Scientist: The target is CP97 from Pseudomonas, possibly just one domain of it, and the binder is a 65-residue minibinder.

Target sequence: MNIDDDIYVPRLLAEGHLPEGRTLRDYFIAHAPAEPQGWFQPRMPEEPLKKFGGDNGVEYSTFREAKEAGSNSFTQLNVEETENWKREFDKQRYVQWPLAWADAILEARRAATAGKKTPT

Starting binder: SPAEALQKLKEIVEEELKASGGKKILYINLDDAYKVIKKYAPNASDDEIEEIMNELIDFVNALLA

Modelled complex:
């Protein structure tokens, strides 16, 4: 049995209820610290690059490009795209964190168990 | 220093936004921004200037959100 999916309330299965288990993983998910820790990086699509605009709607990749072209003005063209990515990142940081925390604990448990049991 | 230049640019942008009285696209004047950078960070490399401007754009977008 995969240790990540261990059912810690097996008595409910034995009493004829529908299978309703809380895995050990589910327990650690539920008890994760509320604030994601600094080591955690959420899984995300690639961050979109900023696209900039200058005079007459000419697109530039950099400030230097716009400056060298003699543009008087400079703004970002794809603000909605990059801001949507940032909002999704903020969401995924909190949504994915409890899963990452549980996986880290389960891995530490496996490592500790392996260290205590000589291979047989 | 690059940090002093960025801070001054942020102040200018905040004042411009307050004077406008609402949400809009904020166009950064390139000559004015460059003058501020050269005044407060005269030794900034091209890469440091790009970072200043990238951070300023992020700040502008946060103000306009």
């Amino acid at each position: 049995m995969n240790i990540d999916d261990d059912i810690y309330v097996p008595r409910l299965l034995a009493e004829g209820h529908l299978p309703e288990g809380r895995t050990l993983r589910d327990y650690f998910i539920a008890h994760a610290p509320a604030e994601p820790q600094g080591w955690f990086q959420p899984r995300m699509p690639e961050e979109p690059l900023k696209k900039f605009g200058g005079d007459n709607g000419v697109e530039y990749s950099t400030f230097r490009e716009a400056k060298e072209a003699g543009s008087n003005s400079f703004t970002q063209l794809n603000v909605e795209e990059t801001e949507n990515w940032k909002r999704e990142f903020d969401k995924q940081r909190y949504v994915q964190w409890p899963l990452a925390w549980a996986d880290a604990i389960l891995e530490a448990r496996r490592a500790a168990t392996a260290g205590k049991k000589t291979p047989t | 220093s690059p940090a002093e230049a960025l801070q001054k640019l942020k102040e200018i942008v905040e004042e411009e936004l307050k004077a406008s009285g609402g949400k809009k696209i904020l166009y950064i004047n390139l000559d004015d921004a460059y003058k501020v950078i050269k005044k407060y960070a005269p030794n900034a490399s091209d890469d440091e200037i790009e970072e200043i401007m990238n951070e300023l754009i992020d700040f502008v977008n946060a103000l306009l959100a």

What does the site look like?

Colleague: The target presents the aromatic residues F52, F63 and F74, a loop running from S71 to Q76, and the positively charged K50, R64, K67 and K86. The binder meets them with a loop and its second and third helices. All structures and binding effects here are computed predictions, not measurements.

Scientist: We take the starting binder as the working design. Its M53, in helix 3, rests against the target's F63 and F74. How does M53L alter the interaction?

Colleague: It is predicted to be greatly diminished, and the mutant has no reliable binding position. Leucine is also hydrophobic, but shorter and branched, so it may lack the reach and flexibility that let methionine fit against both rings. M53 stays.

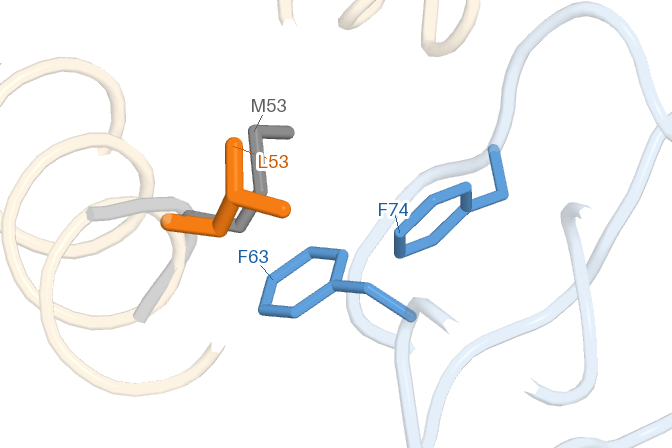
M53L beside target F63 and F74, with the old side chain gray, the new one orange and target residues blue. Each close-up shows one of several predicted models, with close polar atoms joined by dashes; the text goes by what most predictions agree on, which may be fewer bonds.

Scientist: Take L26I+L30R+N61E. Binder L26 grazes target F74 and T75. L30, in helix 2, nestles among F63, A66 and S71 to F74, while N61, in helix 3, hydrogen-bonds to Q76 and touches V79. Better binder, worse or equivalent?

Colleague: Worse, by prediction, so none is kept. The binder shifts: I26 hydrogen-bonds through its backbone to T75, R30 reaches the target backbone at K67 and S71, and E61 moves to F63 and R64. A long, charged arginine may suit L30's snug, partly hydrophobic niche poorly, but the three effects can't be separated.

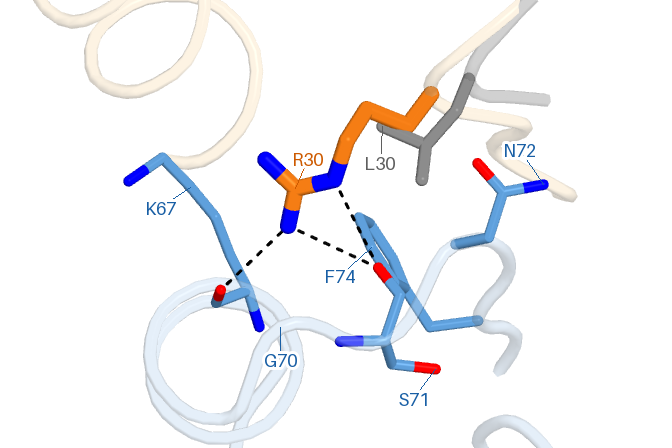
L30R near target K67, S71, N72 and F74, with the old binder laid onto the new pose.

Scientist: In the binder's loop, I25 touches target T75, and Y27 touches S73 and T75. Y34, in helix 2, lies against F63 and K67. Does binding go down with I25Q+Y27H+Y34E?

Colleague: No, it is predicted to go up, and this becomes the working design. Q25 only brushes T75, H27 keeps its T75 contact, and E34 forms a salt bridge with K67. More polar side chains may suit these edges of the site, though no single mutation can take the credit.

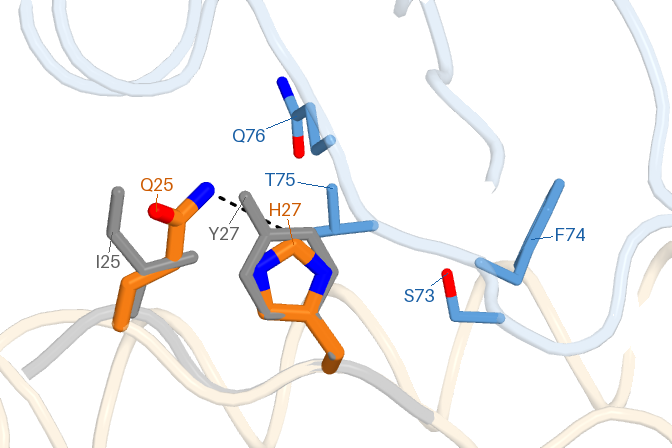
Y27H and I25Q beside target S73, F74, T75 and Q76.

Scientist: Binder L30 now sits among target F63, A66, K67 and S71 to F74, with a backbone hydrogen bond to N72. Would L30I keep, gain or lose binding?

Colleague: It is predicted to gain, so I30 is carried forward. It has the same partners and backbone bond, and binder E34 now also touches F63. Isoleucine branches closer to the backbone, which may fit this niche more closely at the same size.

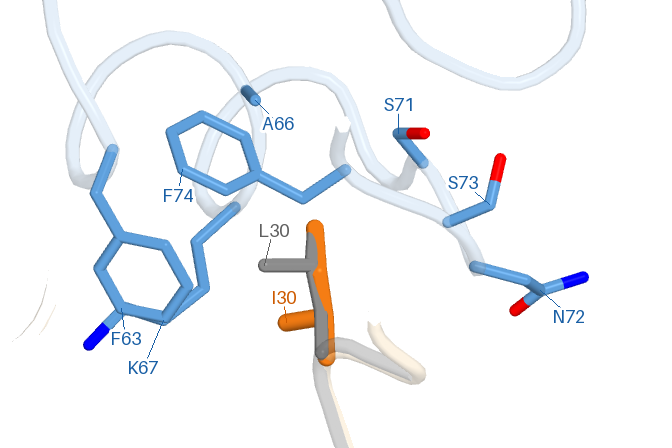
L30I among target F63, A66, K67 and S71 to F74.

Scientist: On binder helix 3, D46 forms a salt bridge with target R64, and D58 with K50 and K86. What does D46E+D58H do to the interaction?

Colleague: The prediction is a much weaker interaction, with no dependable placement of the binder. Glutamate preserves the charge at 46, whereas histidine removes it between the lysines. That makes D58H the likelier cause, though the longer side chain at 46 could contribute. Both aspartates stay.

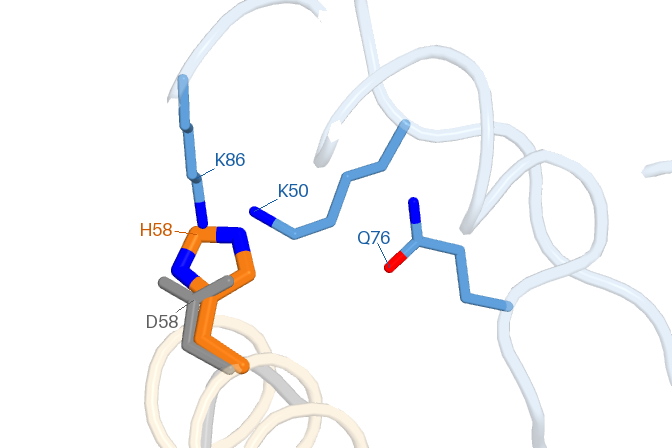
D58H near target K50, Q76 and K86, with the mutant laid onto the earlier design's pose.

Scientist: On the same helix, E50 touches target T62 and F63 and hydrogen-bonds to the backbone of F63 and R64. I57 contacts K50, F52 and F74 to Q76. Is E50D+I57F better, worse or equivalent?

Colleague: A better binder, as modelled, and the new working design. D50 keeps T62 and the R64 backbone bond and adds a salt bridge to R64, as does binder D47. F57 has the same neighbours as isoleucine, while binder N54 loses its hydrogen bond to K50. The ring may fill the space by F52 and F74 better, and the shorter acid may meet R64 better; either or both could account for the gain.

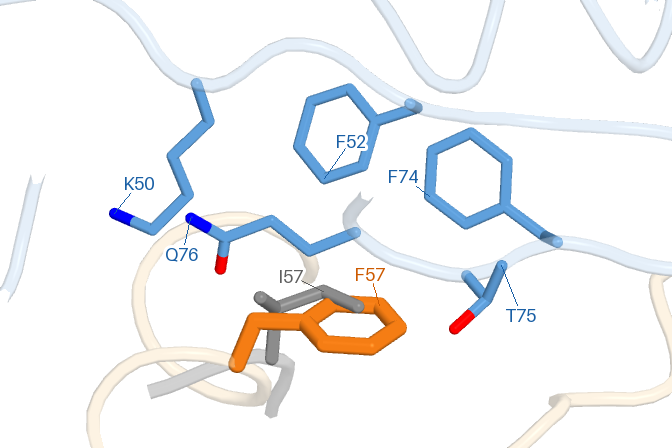
I57F against target K50, F52, F74, T75 and Q76.

Scientist: Back to binder I30, enclosed by target F63, A66, K67 and the loop from S71 to F74. Does I30F lower binding?

Colleague: Yes, sharply, according to the prediction. F30 touches the same residues and keeps the backbone bond to N72, so those contacts don't explain the drop. The ring may be too bulky, and binder E34 does lose touch with F63. We keep I30.

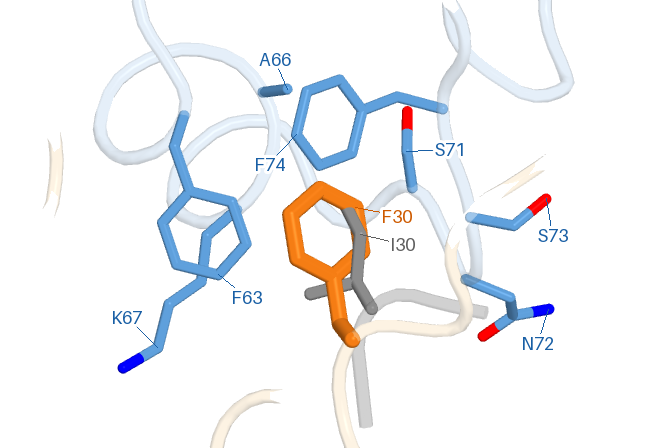
I30F among target F63, A66, K67 and S71 to F74.

Scientist: Binder F57 lies against target K50, F52 and F74 to Q76. Should F57D keep, gain or lose binding?

Colleague: It is expected to lose a great deal. The binder shifts, D57 ends up at T62 and F63, and binder L26 and H27 lose their contacts with T75. Despite the nearby K50, this patch seems to need a hydrophobic side chain, which a small acid cannot supply. F57 remains.

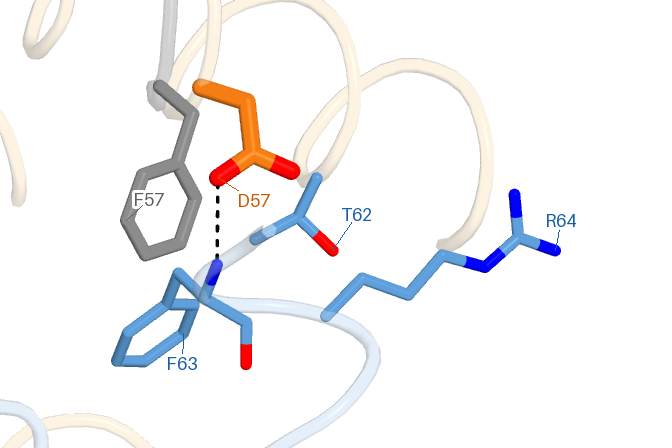
F57D near target T62, F63 and R64, with the old binder laid onto the new pose.

Scientist: Binder I30 fills its niche between target F63 and the loop, and I49, in helix 3, also leans on F63. How does I30A+I49K change the interaction?

Colleague: It is computed to be far weaker, so both isoleucines stay. A30 retains F63, N72 and F74 but no longer reaches A66, K67, S71 or S73, and K49 makes no lasting target contact. Both mutations probably strip hydrophobic cover from around F63, and the lysine adds positive charge near a positive surface. Their shares are unknown.

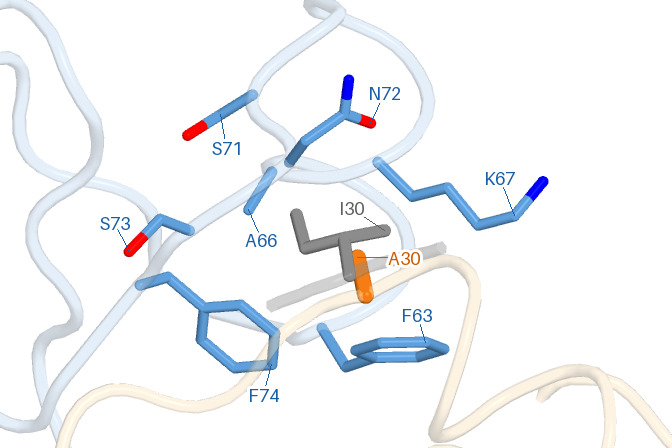
I30A among target F63, A66, K67 and S71 to F74.

Scientist: Binder L26 now hydrogen-bonds through its backbone to target T75. How does L26Q compare?

Colleague: About equivalent in predicted binding, and the working design is unchanged. Q26 makes the same bond, which presumably depends little on the side chain.

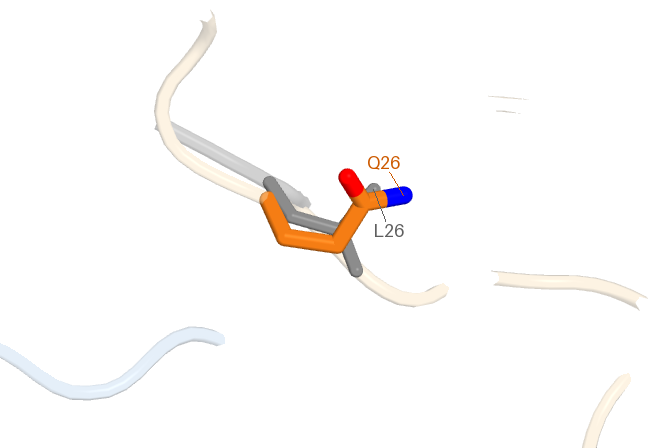
L26Q, with no target residue close enough to be drawn.

Scientist: Binder D47 pairs with target R64, and D58 with K50 and K86. Does binding fall with D47S+D58N?

Colleague: Yes, the predicted fall is large, and the mutant finds no convincing place on the target. Serine and asparagine can hydrogen-bond but cannot form salt bridges. Both mutants lacking D58 fare badly, suggesting that its charge matters, but each carries another mutation. D47 and D58 are retained.

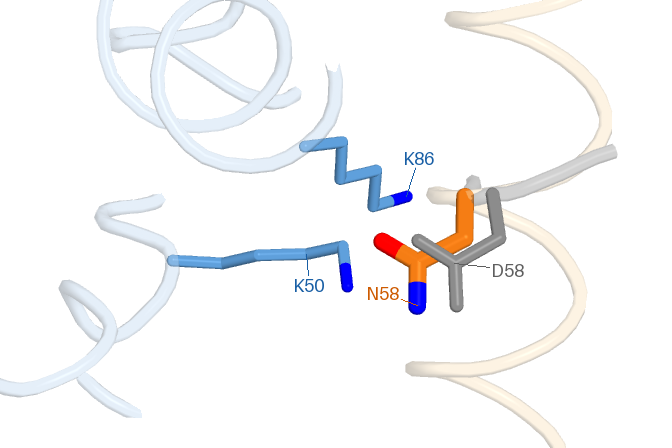
D58N near target K50 and K86, with the mutant laid onto the earlier design's pose.

Scientist: Binder D46 lies against target R64 and forms a salt bridge with it. Is D46Q expected to keep, gain or lose binding?

Colleague: To lose heavily, by prediction, so D46 stays. Q46 only skims R64 and K67, and binder A33 loses a contact with F63. The likely problem is that glutamine gives up the salt bridge without supplying close packing in its place.

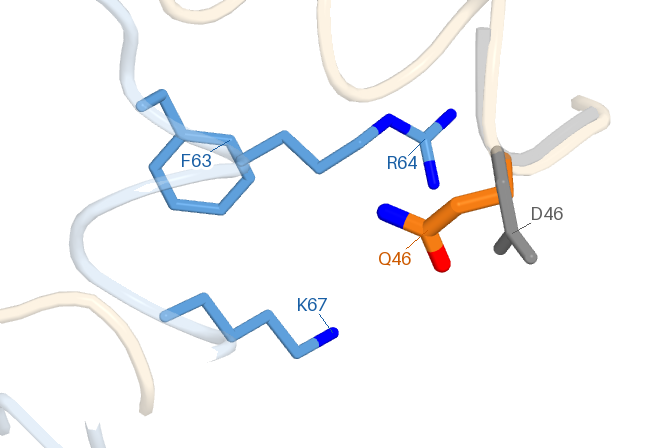
D46Q near target F63, R64 and K67, with the old binder laid onto the new pose.

Scientist: In the binder's loop, H27 rests on target T75. What effect does H27W have?

Colleague: It leaves the predicted interaction about the same, and we stay with H27. Tryptophan spreads across G53, G54 and S73 to T75, and binder Q25 gains a hydrogen bond to the Q76 backbone. The position seems to have room for a large ring, but the extra contact brings no clear benefit.

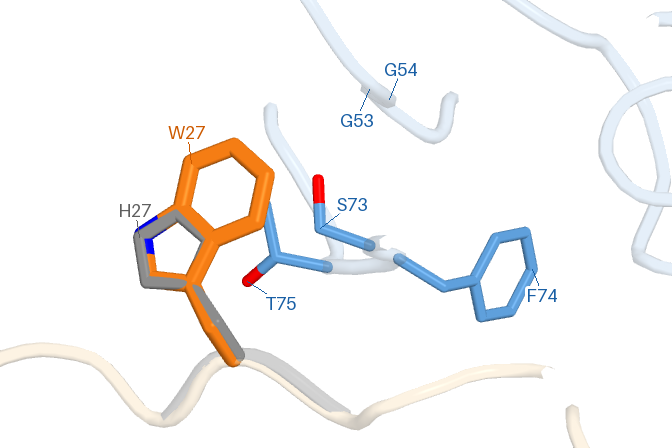
H27W against target G53, G54, S73, F74 and T75.

Scientist: Binder Q25 just brushes target T75 and Q76. D50 touches T62 and holds R64 by a salt bridge and a hydrogen bond to its backbone. Is Q25M+D50G better, worse or equivalent?

Colleague: Far worse in the prediction, with no trustworthy bound arrangement, so neither is adopted. Glycine removes the side chain that engages R64 and may also loosen helix 3. That seems more consequential than changing the peripheral Q25, but it isn't tested alone.

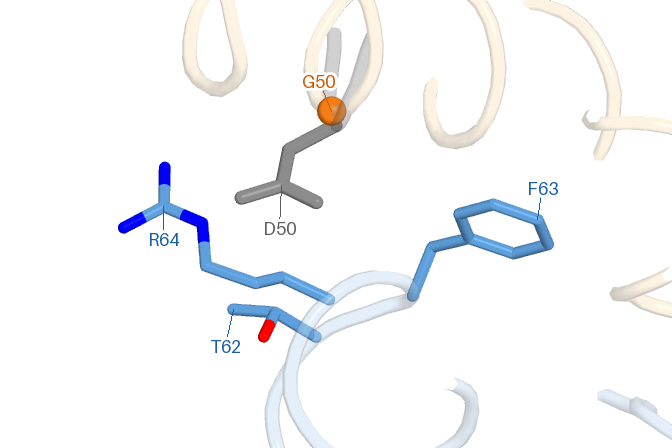
D50G near target T62, F63 and R64, with the mutant laid onto the earlier design's pose.

Scientist: Consider H27L+D46W, replacing the binder's histidine on target T75 and its aspartate paired with R64. Does binding go down?

Colleague: No, it is predicted to stay roughly level, and the working design stands. L27 touches S73 and T75, while W46 lies against F63, R64 and K67. The salt bridges from binder positions 46, 47 and 50 to R64 all disappear. Tryptophan's broad face may compensate in a way glutamine cannot, although L27 could also help.

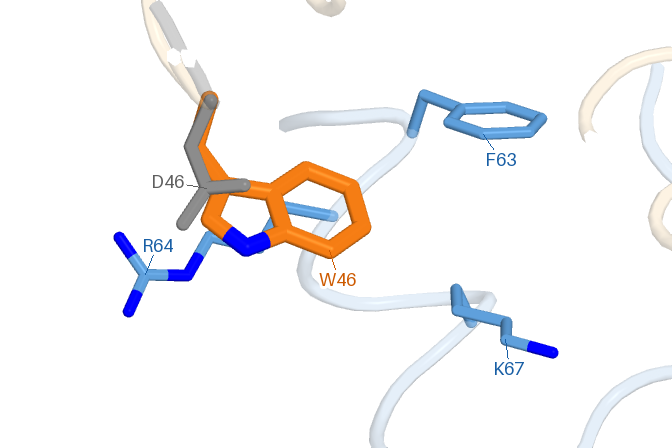
D46W against target F63, R64 and K67.

Scientist: Binder E34 touches target F63 and K67 and forms a salt bridge with the lysine. Would E34Q keep, gain or lose binding?

Colleague: It is predicted to keep about the same binding, so E34 stays. Q34 touches both residues without the salt bridge, suggesting that this charge pair adds little.

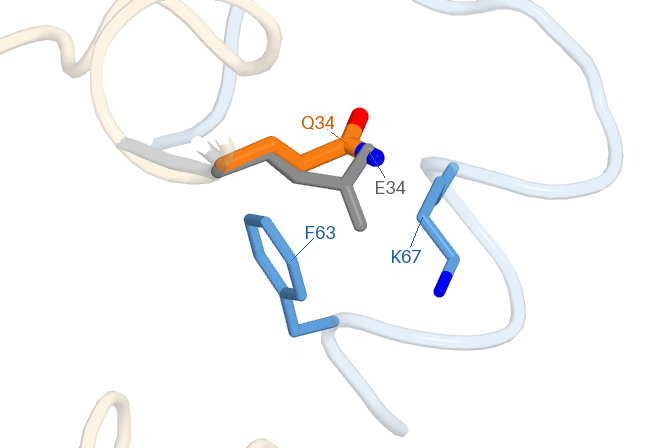
E34Q beside target F63 and K67.

Scientist: Which design comes out best overall?

Colleague: The working design, carrying I25Q+Y27H+L30I+Y34E+E50D+I57F. It is predicted to bind far better than the start, with a confidently modelled interface.

Final binder: SPAEALQKLKEIVEEELKASGGKKQLHINIDDAEKVIKKYAPNASDDEIDEIMNELFDFVNALLA

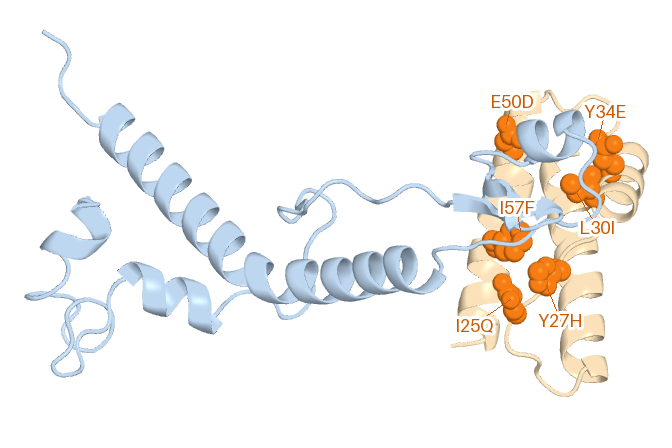
The whole final complex, with the target pale blue, the binder pale orange and side chains that differ from the start shown as orange spheres.

Scientist: So what does this target want from a binder?

Colleague: The predictions favor well-fitted hydrophobic side chains around target F52, F63 and F74: isoleucine at binder position 30, methionine at 53 and phenylalanine at 57, probably supported by I49. Backbone hydrogen bonds from binder 26, 28 and 30 hold the target loop at T75, F74 and N72.

Around that core, they favor acids: D46, D47 and D50 facing target R64, and D58 facing K50 and K86. The evidence for all but D46 comes from combined mutations, and tryptophan packing may substitute at 46. Binder positions 26, 27 and 34 tolerate the alternatives tried singly.

They argue against phenylalanine at 30, and probably alanine or arginine there, as well as leucine at 53, aspartate at 57, and removing the acids on helix 3 without replacing their contacts.